Mutating a minibinder against an ECF sigma factor

The target is an RNA polymerase sigma-70 factor of the ECF subfamily, from Streptosporangiaceae.

Target sequence: MDDERLARFEAVYRETYGQITAYAVRRCDSPQDAADVVAETFTIAWRRMDDLPSGEEATLWLYGVARNVLANHHRSEGRRKARSAELDVRMADRYADSPESRLEREAITQIFRTLTDDDRELLALVAWEGLDPKGIATALGLSRNVVRVRLHRARRRFSRALTEAGICSTPESRLAPAERSL

Starting binder sequence: MKEFFSILYKEIAIRIVRRFIRESDPDDKKFLIYILVYSLNLDEEEAEEFLEELEEEEEEEEEEEE

Predicted structure:
């Protein structure tokens, strides 16, 4: 019963709760599964407060905990590749230009589903959690060089799959015409 | 979207408390009260009463599972 420990947890919880919840919601098929992942993540954080870094590193540490919780949750359920349809749809929305790209969005969603879980997570950590290779390395417990190599490969695999499907390979092209999927 | 997250945050709080009741030492009472106060907009007295209700529910569920 340490008032200082509780005060530290309150500050971290208040600052990270929204980010960790959004992380889980993007990767779970149901709100109930997301709630379970977040609840377990913060239960672990409370029990391991001595390991919790201060400052912005706390968020990265919590992403790492949440990733492990999510992986265990999906393996124990034995159900589907755990990356949810929501994540795949959100990634497709990022690469599609407009509402008239509905067929393109569906195609991108299916392509994203063909990637390995590791590739999808790396791409999502950049796209939605906004992490750079340093932050990813901290969150995943990897070296920065390993992260750079793996992220480069994930981007190449995704870009090649888009090109093979006839979809534009340059997702930042809001300022330039996107190539058609034909 | 605010409404979706508001409901989800309350469900998360209750799940945290249930996990501690099932899996850990109830000596973490201050922590559980904070979670309930913060997430459900309860005062401390209301949170203590709700915690007791959750503890009773978990005892009943444990007896019924077998």
């Amino acid at each position: 019963m340490d008032d200082e420990r509780l005060a530290r947890f309150e500050a971290v919880y208040r600052e990270t709760y929204g980010q960790i919840t959004a992380y889980a919601v993007r990767r779970c098929d149901s709100p109930q599964d997301a709630a379970d992942v977040v609840a377990e993540t913060f239960t672990i954080a409370w029990r391991r407060m001595d390991d919790l870094p201060s400052g912005e590193e706390a968020t990265l540490w919590l992403y790492g905990v949440a990733r492990n919780v999510l992986a265990n949750h999906h393996r124990s359920e034995g159900r589907r590749k755990a990356r949810s349809a929501e994540l795949d749809v959100r990634m497709a929305d990022r690469y599609a230009d407009s509402p008239e790209s509905r067929l393109e969005r569906e195609a991108i969603t299916q392509i994203f589903r063909t990637l390995t879980d590791d590739d999808r997570e790396l791409l999502a950590l950049v796209a939605w959690e906004g992490l750079d290779p340093k932050g990813i390395a901290t969150a995943l417990g990897l070296s920065r060089n390993v992260v750079r190599v793996r992220l480069h490969r994930a981007r190449r695999r995704f870009s090649r799959a888009l090109t093979e499907a006839g979809i534009c390979s340059t997702p930042e092209s809001r300022l330039a015409p996107a190539e058609r999927s034909l | 979207m605010k409404e979706f997250f508001s409901i989800l945050y309350k469900e998360i709080a209750i799940r945290i408390v249930r996990r501690f009741i099932r899996e850990s030492d109830p000596d973490d009472k201050k922590f559980l009260i904070y979670i309930l106060v913060y997430s459900l907009n309860l005062d401390e007295e209301e949170a203590e009463e709700f915690l007791e209700e959750l503890e009773e529910e978990e005892e009943e569920e444990e007896e019924e599972e077998e």

Every structure and every verdict on binding here comes from a computer prediction, not a measurement.

1. Problem: The first parent is the starting binder, which has no reliably modelled position on the target and so no dependable contacts. What happens when A13L enlarges a small side chain in its first helix? Solution: Predicted binding is reduced, and the parent stays. The mutant cannot be placed reliably either, so no contact explains the loss.

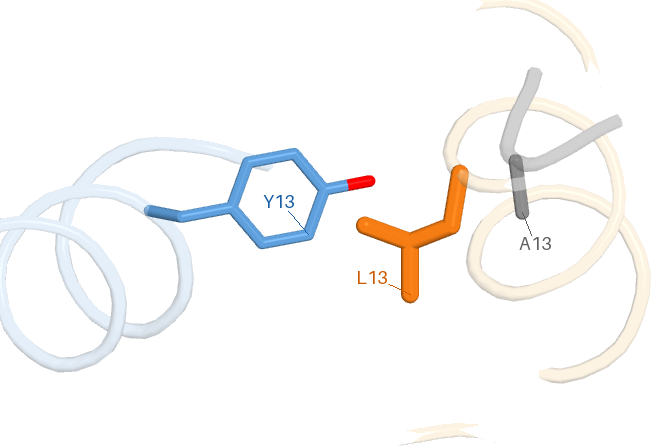
A13L near target Tyr13, with the old side chain in gray, the new one in orange and target residues in blue. Here and below, any dashes link polar atoms that lie close in one sampled model; the description keeps to bonds found in a majority of the models.

2. Problem: Binder Ile16 and Phe20 are hydrophobic residues one turn apart in the first helix, with no known partners. How does a mutant with I16R and F20L fare? Solution: The pair is predicted to be damaging and is dropped. Its placement remains uncertain. A charge on a hydrophobic helix face could be costly, but that is only a guess.

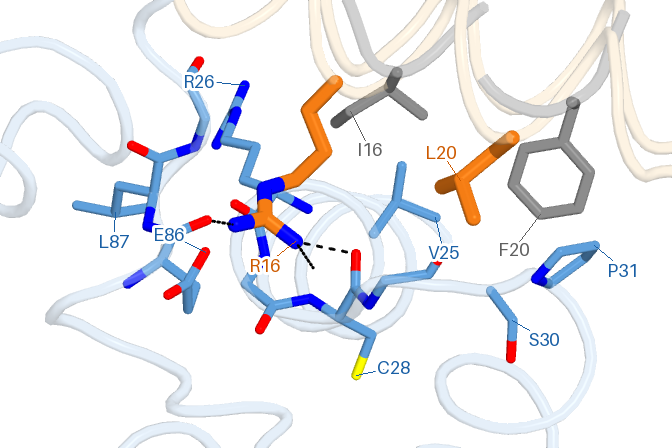
I16R and F20L with target residues Val25 to Pro31 and Glu86 to Asp88.

3. Problem: Y9T removes a ring from the binder's first helix, and I35R adds a charge to its second. Neither old residue has an established contact. What follows? Solution: Computed binding goes down, so the parent is kept. Again there is no trustworthy complex from which to read a cause.

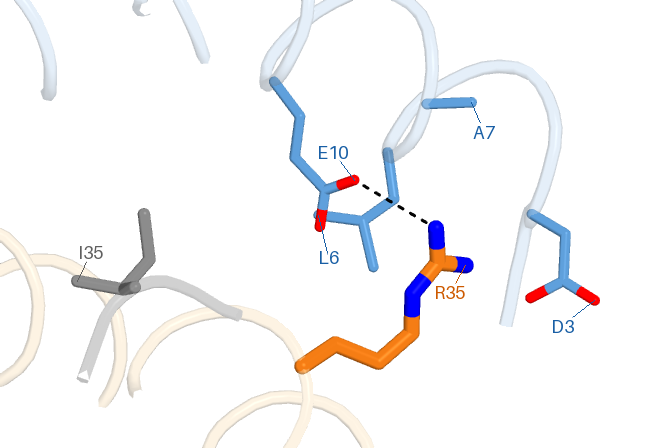
I35R with target Asp3, Leu6, Ala7 and Glu10.

4. Problem: Binder Leu8, in the first helix, and Phe31, in the second, also lack defined partners. What do L8R and F31L do together? Solution: Predicted binding is essentially unchanged, and neither mutation is adopted. The binder still finds no definite site, so this says little about either position.

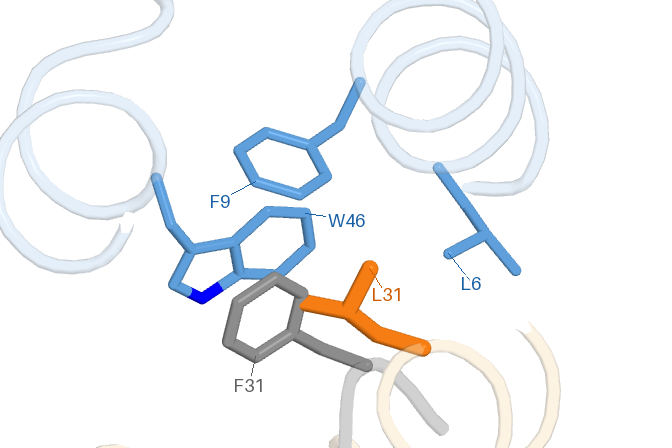
F31L with target Leu6, Phe9 and Trp46.

5. Problem: I12W puts the largest aromatic side chain in place of Ile12, a first-helix binder residue with no assigned contacts. How does the prediction respond? Solution: The mutation is expected to reduce affinity and is discarded. Extra hydrophobic bulk here does not settle the binder, and the reason for the loss is unclear.

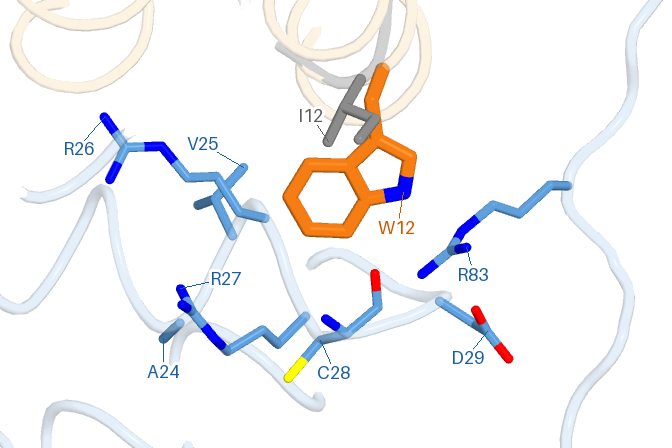
I12W with target residues Ala24 to Asp29 and Arg83.

6. Problem: Binder Phe31 and Tyr34 lie a turn apart in the second helix, still without known partners. What comes of combining F31L with Y34F, which removes a hydroxyl? Solution: Predicted binding is improved, and this mutant becomes the parent. A well-defined complex appears. Binder Leu31 nestles against target Leu6, Phe9 and Trp46, while binder Phe34 lies against target Glu10, Tyr13 and Arg14. Leucine plausibly fits the hydrophobic pocket, and the ring can cover the nonpolar stems of the charged residues. F31L brought no gain alongside L8R, but neither of the present mutations is tested alone, so the credit stays shared.

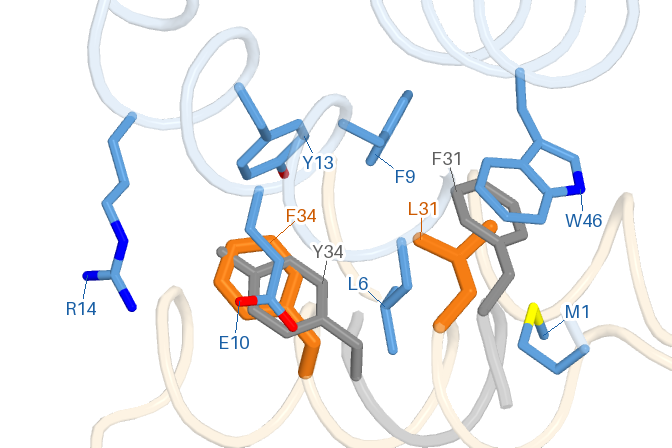
Y34F and F31L with target Leu6, Phe9, Glu10, Tyr13, Arg14 and Trp46.

7. Problem: Binder Tyr9 touches target Tyr17, Gly18 and Thr21, and has a hydrogen bond to Tyr17 involving the backbone. Binder Ile12 meets target Tyr17, Thr21, Ala35 and Val38. What is the effect of Y9V with I12L? Solution: This is a predicted loss, and the parent stands. The binder no longer docks reliably. Leucine branches differently from isoleucine and may fit this patch less well, though the valine could also be responsible.

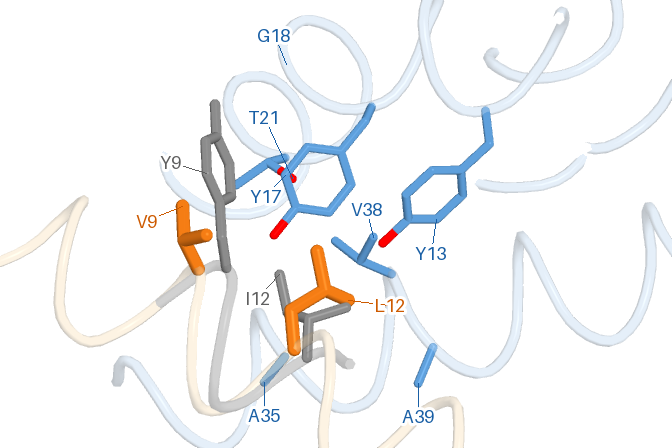
I12L and Y9V with target Tyr17, Gly18, Thr21, Ala35 and Val38.

8. Problem: In the binder's first helix, Arg15 rests on target Ala35 and forms a salt bridge with Asp36, while Phe20 leans on target Thr43 and Trp46. How do R15I and F20N affect binding? Solution: They are predicted to be damaging and are rejected. The mutant's placement becomes uncertain. Isoleucine cannot pair with an acid and asparagine offers little hydrophobic surface, so either could account for it.

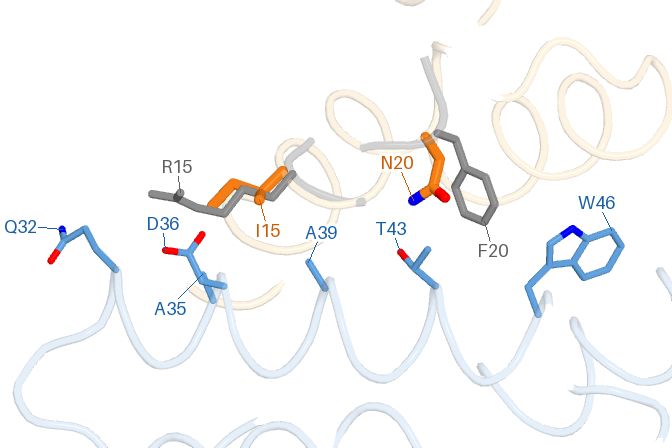
R15I and F20N with target Ala35, Asp36, Thr43 and Trp46.

9. Problem: Binder Arg15 pairs with target Asp36. A turn along, binder Arg19 lies over target Ala39 and Glu40, forming a salt bridge with the latter. What happens with R15A and R19Y? Solution: Computed binding goes down, and both arginines stay. No dependable complex is found. The likely reason is that two acidic target residues lose their positive partners at once.

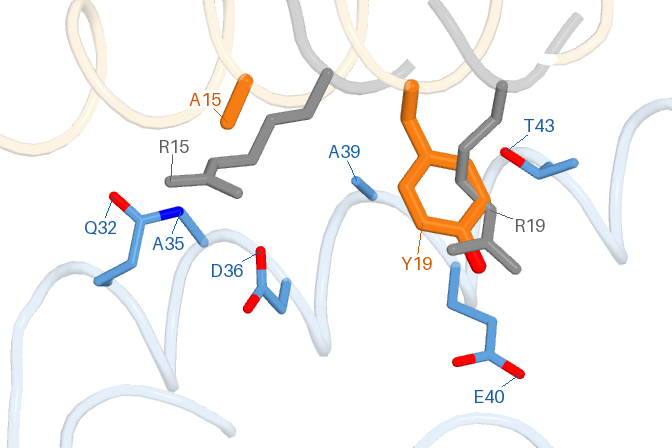
R19Y and R15A with target Ala35, Asp36, Ala39 and Glu40.

10. Problem: Binder Asp27 sits in the loop between the helices and makes no lasting contact with the target. What does the longer acid of D27E do? Solution: It is predicted to be tolerated, with no real gain, and is not carried forward. The glutamate only grazes target Asp2, which suggests that this position is peripheral.

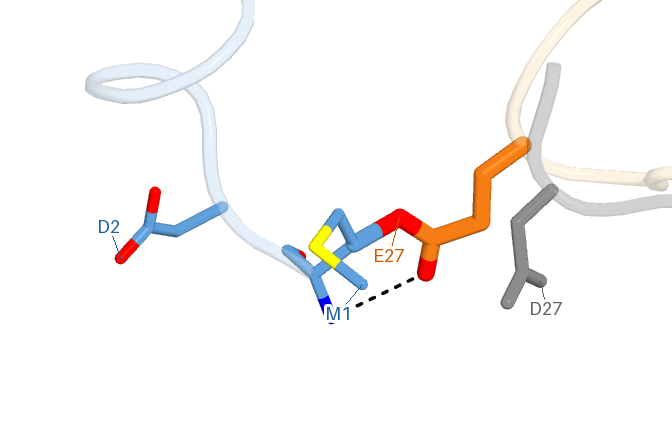
D27E with target Met1 and Asp2.

11. Problem: Binder Tyr9 contacts target Tyr17, Gly18 and Thr21, and binder Tyr38, in the second helix, contacts target Tyr13 and Arg14. How does a mutant with Y9D and Y38W compare? Solution: It is expected to enhance affinity and is the new parent. Binder Asp9 gives up Gly18 and Thr21 but touches and hydrogen-bonds to target Tyr17. Binder Trp38 keeps the old partners and reaches Tyr17 too. The broader ring and the polar partner may both suit this target tyrosine, though their effects cannot be separated. Position 9 evidently need not be aromatic.

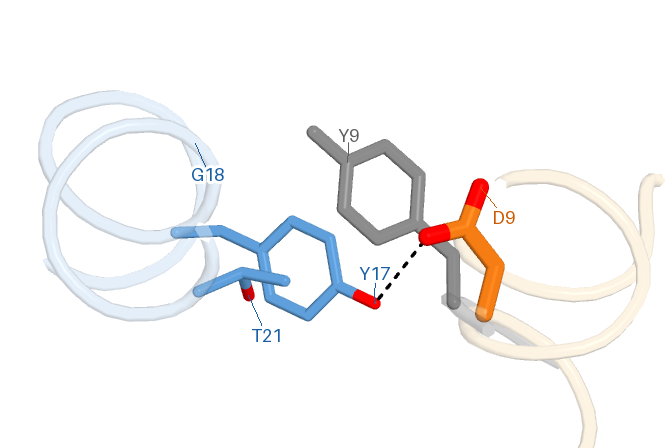
Y9D with target Tyr17, Gly18 and Thr21.

12. Problem: In this parent, binder Arg15 touches target Ala35 and forms a salt bridge with Asp36, and binder Arg19 lies along target Ala39 and Glu40. R15K keeps a charge, while R19M keeps only a long chain. What results? Solution: Predicted binding is reduced, so the parent remains. The new residues keep the same partners, salt bridge included, and the contacts therefore do not explain the loss. Less positive charge beside the target's acids is one possibility.

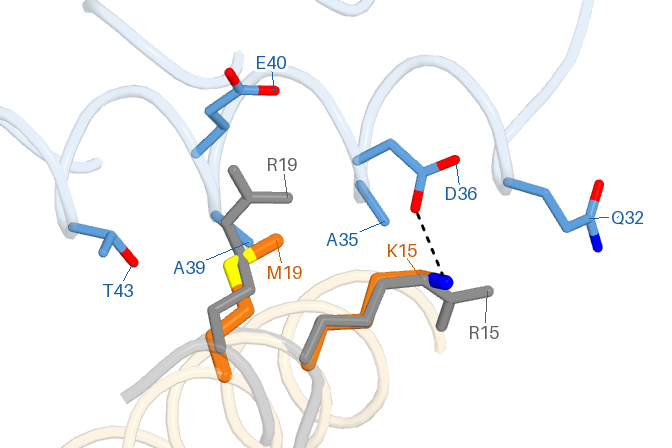
R15K and R19M with target Ala35, Asp36, Ala39 and Glu40.

13. Problem: Binder Phe34 covers target Glu10, Tyr13 and Arg14, and binder Trp38 covers target Tyr13, Arg14 and Tyr17. What if F34Y and W38Y restore both original tyrosines? Solution: The reversal is expected to reduce affinity and is not kept. Binder Tyr34 still touches target Glu10 and hydrogen-bonds to Arg14, but loses its packing against Tyr13 and Arg14. Binder Tyr38 meets the same residues as before with a smaller ring. This patch seems to value close ring packing above an added hydrogen bond.

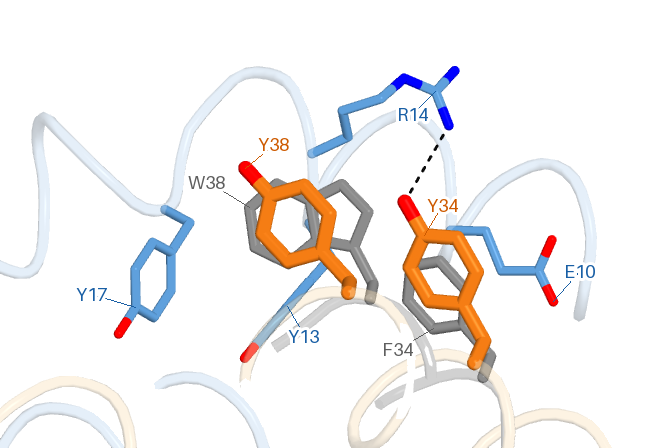
F34Y and W38Y with target Glu10, Tyr13, Arg14 and Tyr17.

14. Problem: Binder Phe4, early in the first helix, touches target Val25 and Pro31. Binder Lys30, in the second, touches target Leu6 and forms a salt bridge with Asp3. What do F4Y and K30F bring? Solution: They bring a predicted loss and are set aside. Binder Tyr4 keeps only target Pro31, and binder Phe30 just brushes target Leu6. The missing salt bridge is a plausible cause, although the two mutations are not tested apart.

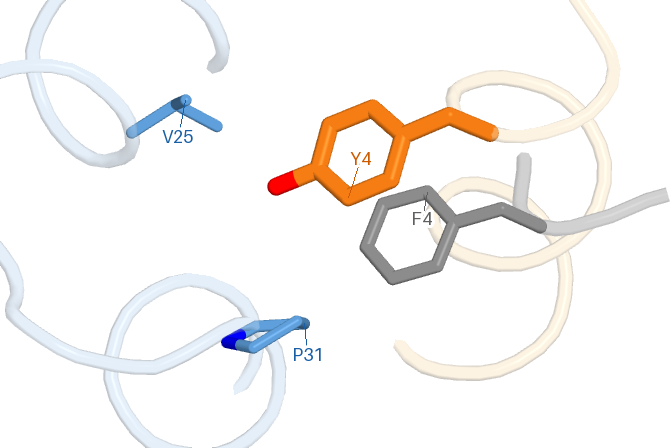
F4Y with target Val25 and Pro31.

15. Problem: Binder Ser39, in the second helix, makes only faint contact with target Tyr13. What is the effect of S39T, which adds one methyl group? Solution: The mutation is predicted to be advantageous and joins the parent. Binder Thr39 hydrogen-bonds to target Tyr13 and packs against Tyr17, and binder Ile35 now meets Tyr13 as well. Here the gain belongs to a single mutation. The methyl probably fills space and steadies the hydroxyl for bonding.

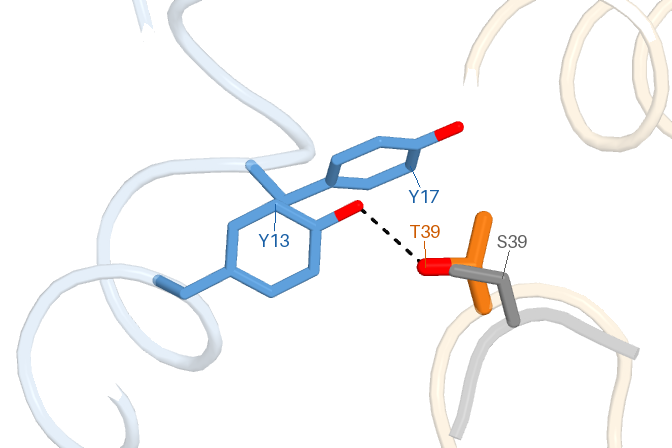
S39T with target Tyr13 and Tyr17.

16. Problem: In the first helix, binder Leu8 sits against target Thr21, Pro31 and Ala35, and binder Ile16 against target Tyr13 and Ala39. How does enlarging one and trimming the other, with L8W and I16V, turn out? Solution: Computed binding goes down, and the parent is retained. Binder Trp8 shifts to target Val25, Ser30, Pro31 and Ala34, while binder Val16 keeps only target Ala39. Binder Phe4 also loses target Pro31, and binder Asp9 stops packing on target Tyr17. The large ring may displace its neighbours, and valine may be too short to reach Tyr13.

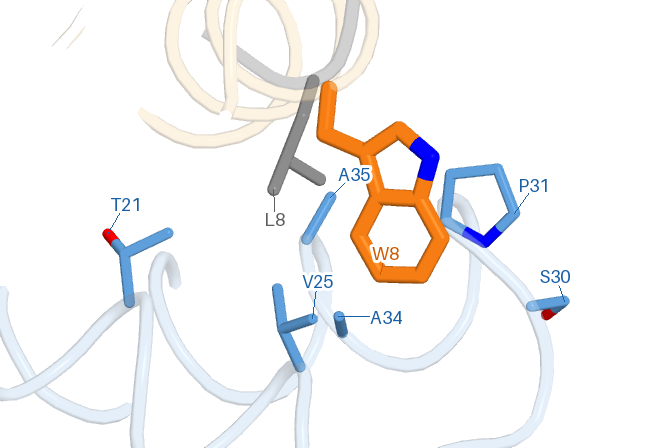
L8W with target Thr21, Val25, Ser30, Pro31, Ala34 and Ala35.

17. Problem: Binder Phe4 now touches target Pro31, binder Phe20 rests on target Thr43 and Trp46, and binder Asp25, in the loop, has no stable partner. What do F4W, F20I and D25G do together? Solution: The result is a predicted gain, and all three enter the parent. Binder Trp4 spreads over target Val25, Asp29, Ser30 and Pro31. Ile20 only skims its predecessor's partners, and Gly25 has none. Elsewhere, binder Arg15 reaches target Ala39, binder Asp28 hydrogen-bonds to target Trp46, and binder Lys30 regains its salt bridge with target Asp3. A more flexible loop or a smaller residue 20 may let the binder settle, but no mutation can be singled out.

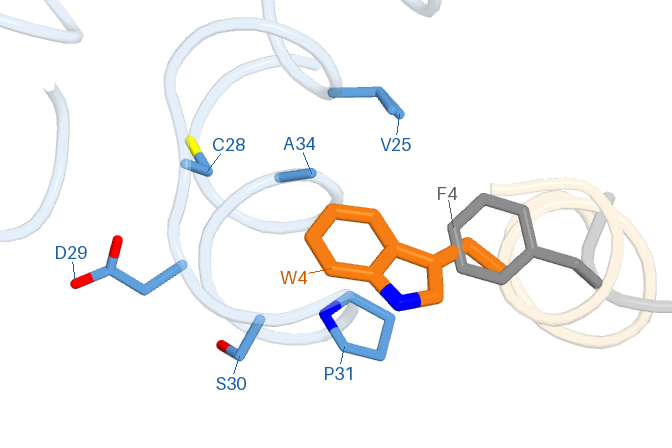
F4W with target Val25, Asp29, Ser30 and Pro31.

18. Problem: Binder Met1 touches target Val25 and Arg90, and binder Trp4 spans target Val25, Asp29, Ser30 and Pro31. What happens with M1P and W4G? Solution: Predicted binding is about unchanged, and the parent stays. Neither new residue holds a contact with the target. These contacts thus appear dispensable, which cautions against crediting the previous gain to the tryptophan.

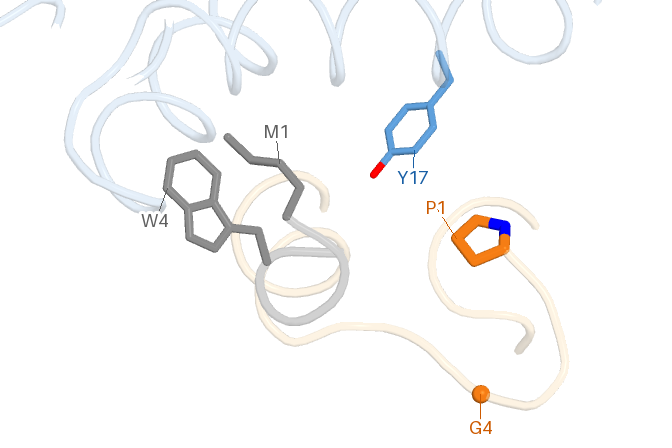
W4G and M1P with target Tyr17.

The best design is mutant 17, which carries F4W, Y9D, F20I, D25G, F31L, Y34F, Y38W and S39T. Its predicted binding is far better than that of the starting binder, and its interface is modelled with confidence.

Final binder sequence: MKEWFSILDKEIAIRIVRRIIRESGPDDKKLLIFILVWTLNLDEEEAEEFLEELEEEEEEEEEEEE

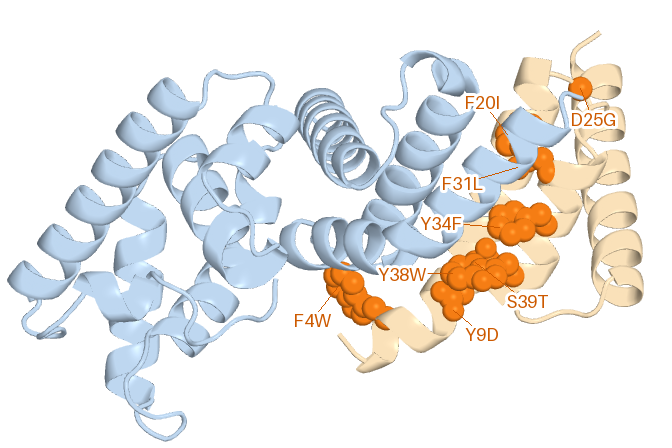
The whole final complex, with the target in pale blue, the binder in pale orange and the side chains that differ from the start as orange spheres.

The predictions favor a binder that gathers around target Tyr13 and Tyr17. In the second helix, that means phenylalanine at 34, tryptophan at 38 and threonine at 39, the last having the most direct evidence. In the first, Asp9 hydrogen-bonds to target Tyr17, while the aliphatic Leu8, Ile12 and Ile16 cover a surface that includes target Pro31, Ala35, Val38 and Ala39. Leucine at binder position 31 suits the pocket of target Leu6, Phe9 and Trp46.

Around this core, the predictions favor positive charges facing the target's acids: binder Arg15 at Asp36, Arg19 at Glu40 and Lys30 at Asp3. Binder Glu23 also pairs with target Arg47 and binder Asp28 with target Trp46, though neither is tested by mutation. Binder positions 1, 4 and 27 appear more forgiving.

The predictions disfavor replacing the arginines at 15 and 19, putting a ring at 30, returning both 34 and 38 to tyrosine, and enlarging 8 while shortening 16. Most of these warnings rest on paired mutations, so they apply more firmly to the combinations than to any one residue.